A nanobody against a bacterial integrase

The target is an integrase from Gammaproteobacteria, possibly just one domain of the full protein. The site spans several beta strands, a loop and neighboring helices, and mixes hydrophobic side chains with polar ones, notably glutamines and glutamates.

The target sequence: MAVNLTETAIRALKAKKTSFYVWSNSSQRGTGRLGVKVQSSGSKIFYFRYYVEKGKKERFIQLGIWPEMKLATANELAKKYGAWLIEGKDPQAELERQQFAEQQRIQLHQSQGSLKH

The starting binder, a nanobody of 118 residues: QVQLQESGGGLVQAGGSLRLSCAASGTRGIISLWGWYRQAPGKEREFVATIYLVGLILYADSVKGRFTISRDNAKNTVYLQMNSLKPEDTAVYYCAVTLLSSPHRIYWGQGTQVTVSS

The predicted pose of the binder on its target:
Amino acid sequence: MAVNLTETAIRALKAKKTSFYVWSNSSQRGTGRLGVKVQSSGSKIFYFRYYVEKGKKERFIQLGIWPEMKLATANELAKKYGAWLIEGKDPQAELERQQFAEQQRIQLHQSQGSLKH
Amino acid sequence: QVQLQESGGGLVQAGGSLRLSCAASGTRGIISLWGWYRQAPGKEREFVATIYLVGLILYADSVKGRFTISRDNAKNTVYLQMNSLKPEDTAVYYCAVTLLSSPHRIYWGQGTQVTVSS
């Protein structure tokens, strides 16, 4: 189901026996799509859905939980990940690379610190 | 199998401080979300703070300015610095994580008790 998501629309979503998604309208091809998963418990979770391998494989990234995360923040993250897709980058791989690079810098700093004396 | 171990809870007088830690082990992949939640007796579990892999940090309104979430990715550990504690902060505090590779599952710790006396 594709709709214009608003804070009011998200608040009005009612849980069903099984979880379901409500997807936002997308303005650009290949930029992924923001959605809200409504769990049977009533929890509402923002997800970013996109495709890899020329549309053959679906991927999801959890963005955050409503209402702790507001729609504006979820949209901001979705735009960032969509920009990576436009650049030909897989958002999941990009996040993993950034984490690995940060971890390497911390380990190098700790090693250099131990040599100070 | 992901395992989460909270520590740092205890009894403290109002106005005092505590620092909670949550260490993750058995992870296969990058943690994309660290969260702190709390549950007081007779109440539902409530959001306290989250920190995301991309650096975004969110706080519940009731703790803004008093609590600070931080992480050490090399140690797979998240922290919650709690200052200016109030009796209403008394609760069991739970750590929660989401893995980037398993986005539909949330892993929870066993919790650590925080008691703030007046």

Residues are numbered sequentially along each chain, without an antibody numbering scheme. All structures and binding outcomes here come from computation, with nothing measured. Each variant is built on and compared with the working design, the best one up to that point.

The first variant changes tyrosine 52 to asparagine in CDR2 and leucine 100 to methionine in CDR3, and is predicted to bind more weakly. In the starting design, Tyr52 lies against the target's Leu63, Gly64 and Met69, while Leu100 sits among its Ile61, Gln92, Leu95 and Glu96. The variant has no reliable placement on the target. Losing a ring or a branched side chain could each loosen the fit.

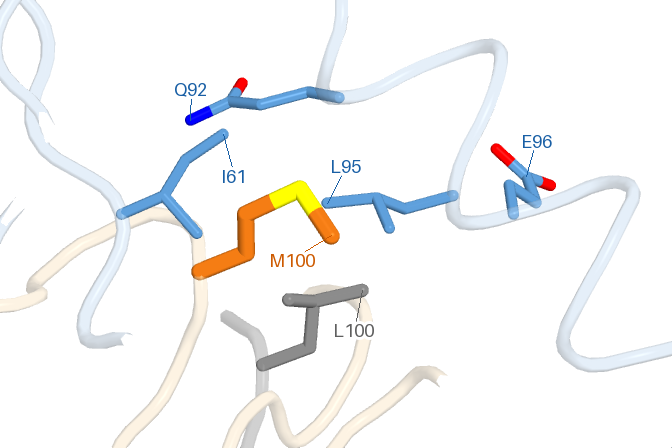
Leucine 100 to methionine near Ile61, Gln92, Leu95 and Glu96, with the old side chain gray, the new one orange and the target's residues blue. Only one of the repeated predictions is pictured each time, with dashes for its possible hydrogen bonds; the discussion ignores those that don't recur across predictions.

Changing leucine 56 to tyrosine in CDR2 along with leucine 100 to histidine is predicted to impair binding. Leu56 only grazes the target's Met69, Thr73 and Leu77, and the new contacts are uncertain. A polar ring may be a poor partner for the target's Ile61 and Leu95, though the tyrosine could also be responsible.

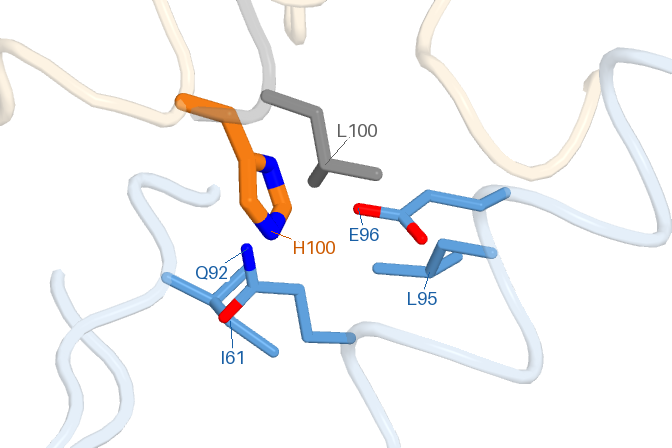
Leucine 100 to histidine, with the target's Ile61, Gln92, Leu95 and Glu96.

With leucine 56 to threonine and leucine 100 to glutamate, the nanobody is expected to be a weaker binder. No dependable pose emerges. Glutamate would bring a negative charge to hydrophobic neighbors and the target's Glu96, a plausible cost that cannot be separated from the threonine's effect.

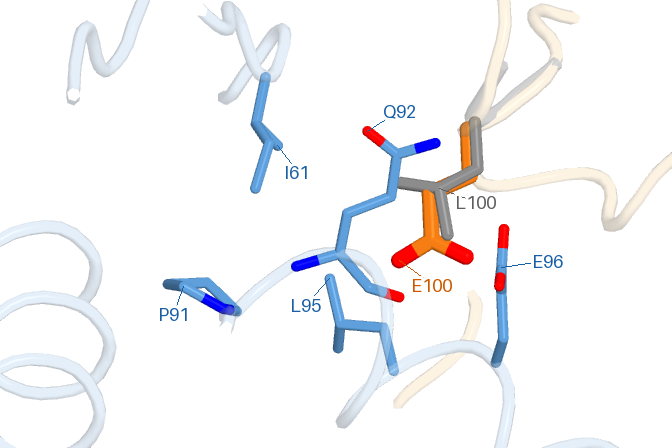
Leucine 100 to glutamate, laid onto the earlier design's pose beside the target's Ile61, Gln92, Leu95 and Glu96.

Leucine 100 to phenylalanine, on its own, underperforms in silico. The binding arrangement becomes uncertain even though the side chain stays hydrophobic. This suggests that shape matters too, with leucine's compact branch suiting the space by the target's Ile61 and Leu95 better than a flat ring.

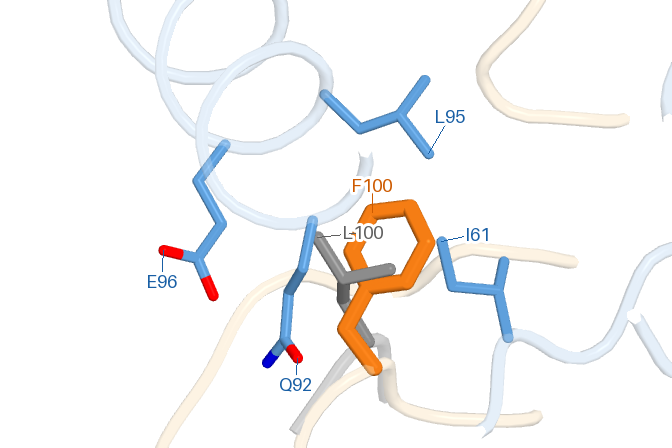
Leucine 100 to phenylalanine, with the target's Ile61, Gln92, Leu95 and Glu96.

Tyrosine 52 to phenylalanine is predicted to weaken binding. The substitution removes only a hydroxyl, yet the model cannot settle on a pose. Tyr52 shows no hydrogen bond to the target in the starting design, so its contacts leave the loss unexplained.

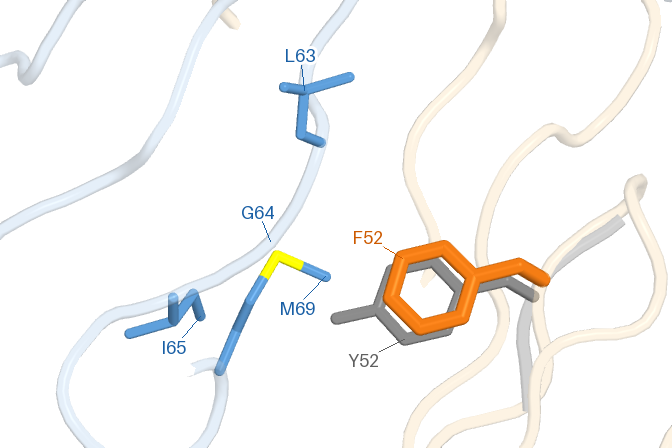
Tyrosine 52 to phenylalanine, with the target's Leu63, Gly64, Ile65 and Met69.

In CDR1, isoleucine 30 to glutamine is expected to give a weaker binder. Ile30 rests against the target's Glu96 and Gln99, and glutamine's contacts cannot be assigned with confidence. Those polar neighbors also have carbon-rich stems, which isoleucine may cover better. The starting sequence remains the working design.

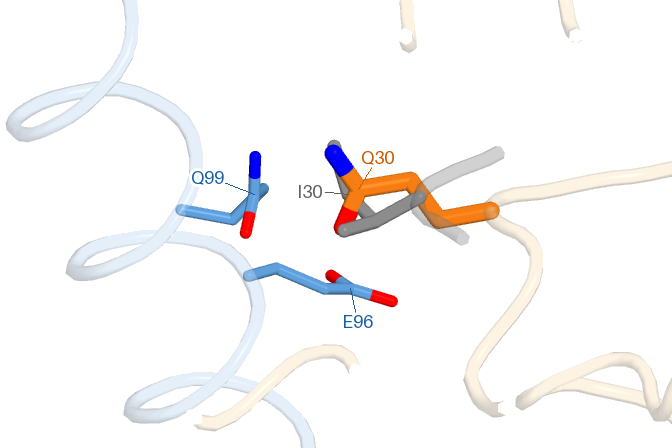
Isoleucine 30 to glutamine, with the target's Glu96 and Gln99.

Combining serine 32 to asparagine in CDR1 with histidine 104 to phenylalanine in CDR3 is predicted to improve binding greatly. Ser32 has no consistent contact, whereas the longer Asn32 hydrogen-bonds to the backbone of the target's Gln62. Phe104 keeps histidine's partners, the target's Tyr47 and Phe60, and offers those aromatics a less polar ring. Either substitution may drive the gain, and both enter the working design.

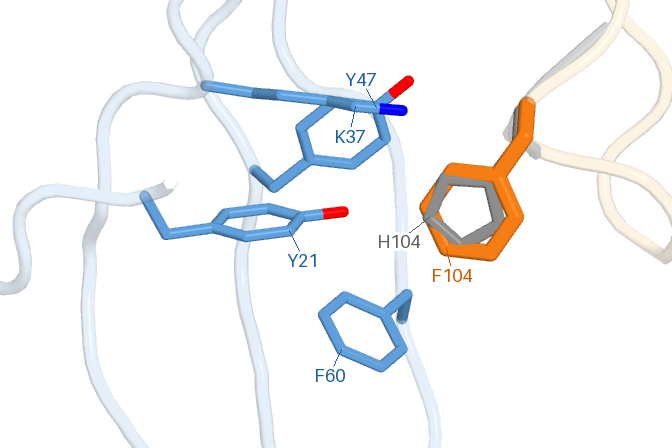
Histidine 104 to phenylalanine, with the target's Tyr21, Lys37, Tyr47 and Phe60.

Phenylalanine 104 to lysine is predicted to bind far more weakly. In place of a ring against the target's Tyr47 and Phe60, a flexible, charged chain merely brushes its Tyr21, Lys37 and Tyr47. The binder's framework Tyr37 also loses a hydrogen bond to the target's Glu68. Lost ring contact is the likely cost, perhaps compounded by repulsion between the lysines.

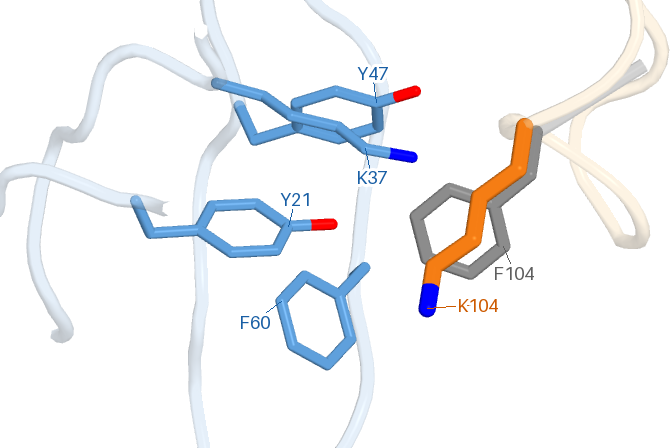
Phenylalanine 104 to lysine, with the target's Tyr21, Lys37, Tyr47 and Phe60.

A variant with asparagine 32 to lysine and leucine 56 to tyrosine underperforms badly in silico. It gives up the amide that bonds to the target's Gln62 backbone and enlarges a side chain now resting on the target's Thr73. Without a trustworthy pose, either could be the cause.

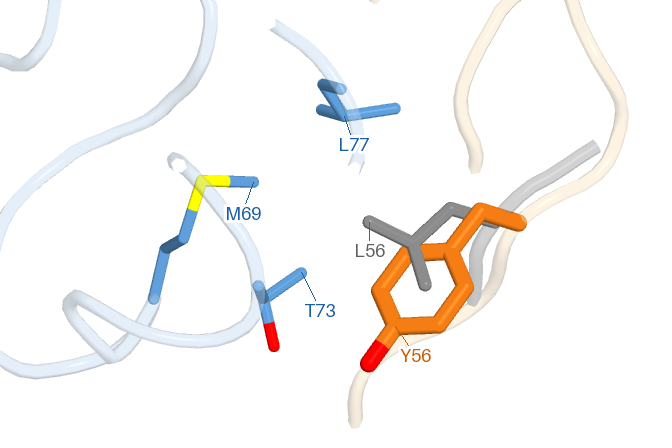
Leucine 56 to tyrosine, laid onto the earlier design's pose beside the target's Met69, Thr73 and Leu77.

Tryptophan 34 to methionine, in CDR1, is predicted to strengthen binding. Neither side chain makes a lasting contact with the target, so the effect is probably indirect, with the smaller residue letting nearby loops settle differently. Asn32 adds a hydrogen bond to the side chain of the target's Gln62, Leu33 meets the target's Ile65, and Tyr52 bonds to that isoleucine's backbone. In exchange, Ile30 leaves the target's Gln99, and Pro103 leaves its Tyr47 and Phe60. Met34 joins the working design.

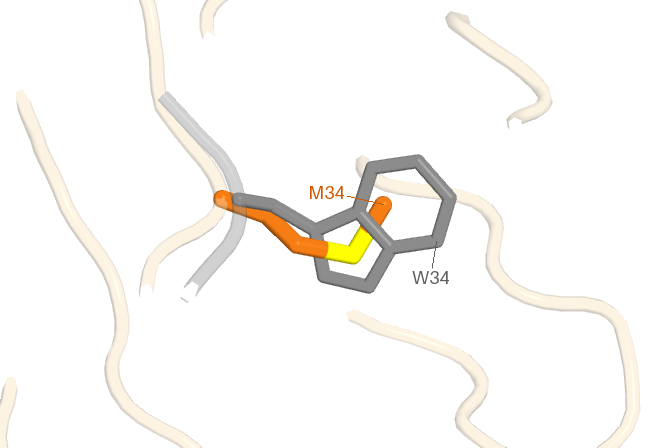
Tryptophan 34 to methionine, with no target residue close enough to be drawn.

On this background, tyrosine 52 to phenylalanine is predicted to impair binding severely. Without its hydroxyl, the ring cannot bond to the target's Ile65 backbone and instead lies against its Leu63, Met69 and Leu77. Leu33 also loses the target's Ile65, while Asn32 and Tyr37 lose bonds to its Gln62 and Glu68. The hydroxyl may help hold this arrangement together, although the starting design favors tyrosine even without that bond.

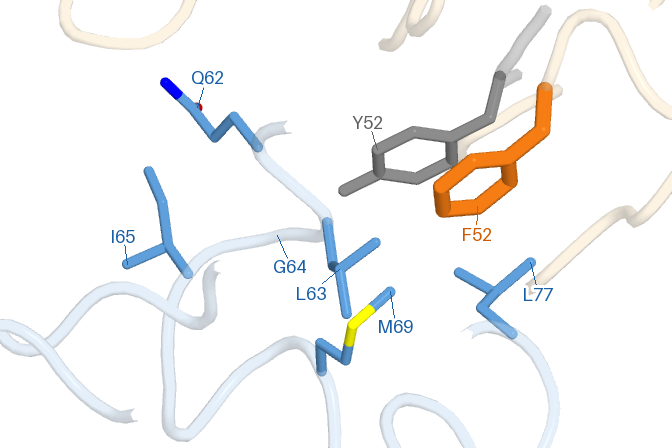
Tyrosine 52 to phenylalanine, with the target's Leu63, Gly64, Ile65, Met69 and Leu77.

Serine 101 to leucine, in CDR3, is expected to make a weaker binder. Serine only skims the target's Phe60 and Gln92, and leucine makes fuller contact with Gln92. However, the backbone of the binder's Leu99 loses its hydrogen bond to the target's Gln62, and Phe104 trades the target's Gln39 and Ile45 for Phe60. The added bulk seems to shift the loop at a net cost.

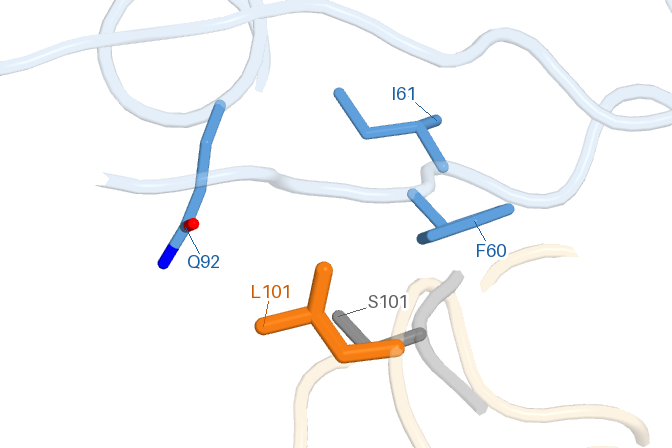
Serine 101 to leucine, with the target's Phe60, Ile61 and Gln92.

Pairing tyrosine 52 to phenylalanine with leucine 53 to phenylalanine is predicted to weaken binding sharply. Leu53 lies against the target's Leu95 and Gln99, but where its replacement would sit is unclear. Phe52 alone already brings a large predicted loss, so little can be inferred about position 53.

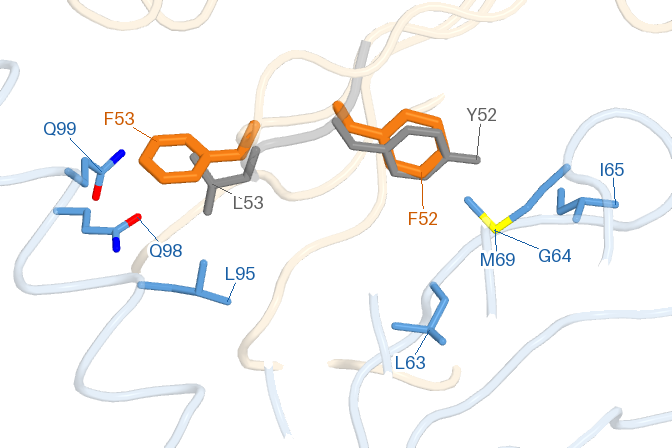
Tyrosine 52 and leucine 53 each to phenylalanine, with the target's Gly64, Ile65, Met69, Leu95 and Gln99.

With isoleucine 57 to proline in CDR2 and leucine 100 to phenylalanine, the design is predicted to bind much more weakly. No convincing pose results. Ile57 has no regular target contact, but proline could distort its backbone. Leu100 touches the target's Ile61 and Leu95 and pairs backbone to backbone with its Gln62, an arrangement the ring might disturb.

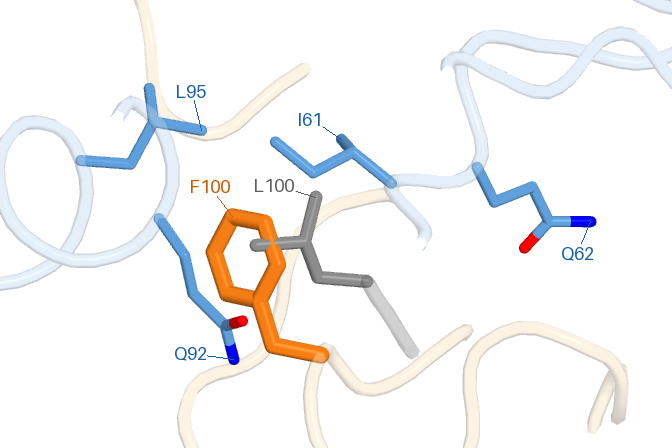
Leucine 100 to phenylalanine, with the target's Ile61, Gln62, Gln92 and Leu95.

Tyrosine 52 to phenylalanine together with valine 54 to leucine falls far short of the working design in silico. Val54, in CDR2, sits against the target's Lys80 and Leu95, and the variant's placement is unresolved. The missing hydroxyl could account for the result without any contribution from the larger leucine.

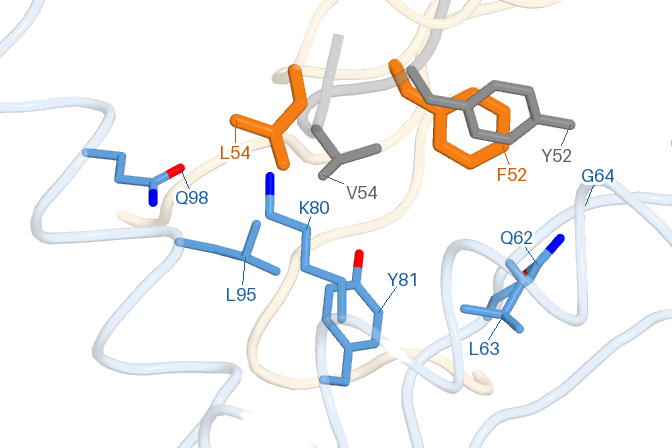
Tyrosine 52 to phenylalanine and valine 54 to leucine, with the target's Leu63, Gly64, Lys80 and Leu95.

The combination of tyrosine 52 to phenylalanine and leucine 100 to phenylalanine is expected to be a much weaker binder. Phe52 again lacks the bond to the target's Ile65. Phe100 reaches the target's Ile61, Gln92 and Leu95 but loses the backbone pairing with Gln62, and the binder's Asn32 and Thr98 also lose bonds to that glutamine. New contacts with the target's Phe60 apparently do not compensate.

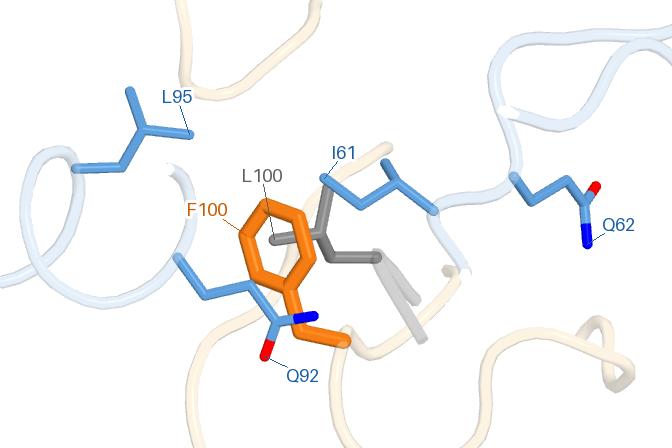
Leucine 100 to phenylalanine, with the target's Ile61, Gln62, Gln92 and Leu95.

Changing tyrosine 52 to phenylalanine and leucine 56 to proline is predicted to impair binding greatly. Phe52 touches only the target's Leu63, and Pro56 scarcely reaches its Thr73. The binder's Asn32, Leu33 and Tyr37 lose the same interactions as with Phe52 alone, leaving proline's share uncertain.

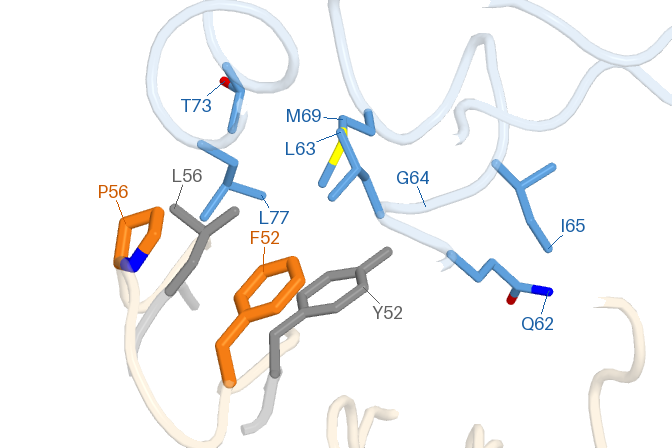
Tyrosine 52 to phenylalanine and leucine 56 to proline, with the target's Leu63, Ile65, Met69 and Thr73.

Valine 54 to leucine by itself is predicted to bind far more weakly. Leucine keeps valine's partners, the target's Lys80 and Leu95, yet Asn32 and the Leu99 backbone each lose a hydrogen bond to the target's Gln62. One extra carbon may be enough to nudge the nanobody out of alignment with the strand.

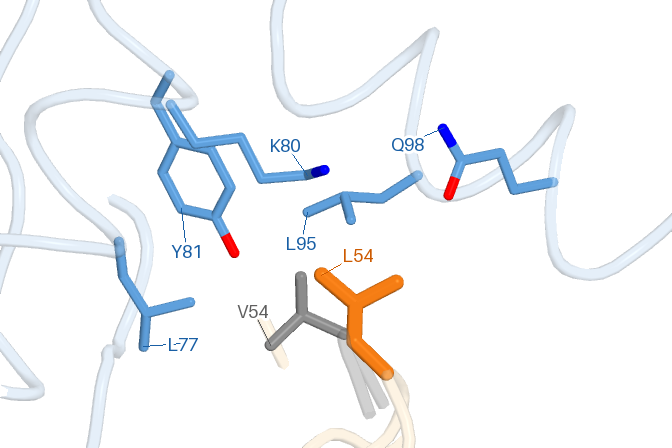
Valine 54 to leucine, with the target's Leu77, Lys80, Tyr81 and Leu95.

The best design overall carries serine 32 to asparagine, tryptophan 34 to methionine and histidine 104 to phenylalanine. It is predicted to bind far more tightly than the starting nanobody, with a confidently modelled interface.

Its sequence: QVQLQESGGGLVQAGGSLRLSCAASGTRGIINLMGWYRQAPGKEREFVATIYLVGLILYADSVKGRFTISRDNAKNTVYLQMNSLKPEDTAVYYCAVTLLSSPFRIYWGQGTQVTVSS

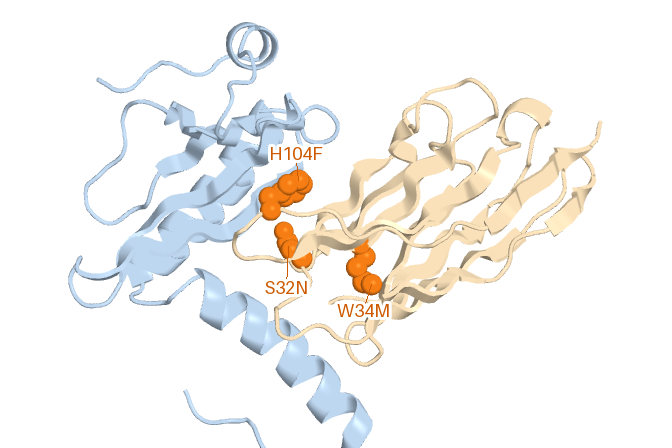
The final complex, with the target pale blue, the binder pale orange and the side chains that differ from the start as orange spheres.

The predictions favor a binder that hydrogen-bonds to the target's strand from Gln62 to Ile65. Gln62 is the hub, engaging the binder's Asn32 and Thr98 and the backbones of Leu99 and Leu100. Position 52 calls for tyrosine, whose ring covers the target's Gly64 and Met69 while its hydroxyl reaches the Ile65 backbone. The framework's Tyr37 and Phe47 meet the target's Glu68, though neither is varied here.

Around those bonds, the models prefer closely sized hydrophobic side chains: leucine at 100 against the target's Ile61 and Leu95, valine at 54 against its Lys80 and Leu95, and isoleucine at 30 beside its Glu96. Phenylalanine suits position 104, which ends up against the target's Gln39, Ile45, Gln62 and Ile65. Behind the interface, methionine is favored over tryptophan at 34.

The predictions argue against removing the hydroxyl at 52, putting lysine at 104 or glutamine at 30, and adding bulk at 54, 100 or 101. On this target, a larger side chain can keep or gain contacts of its own while the modelled hydrogen bonds to Gln62 slip away.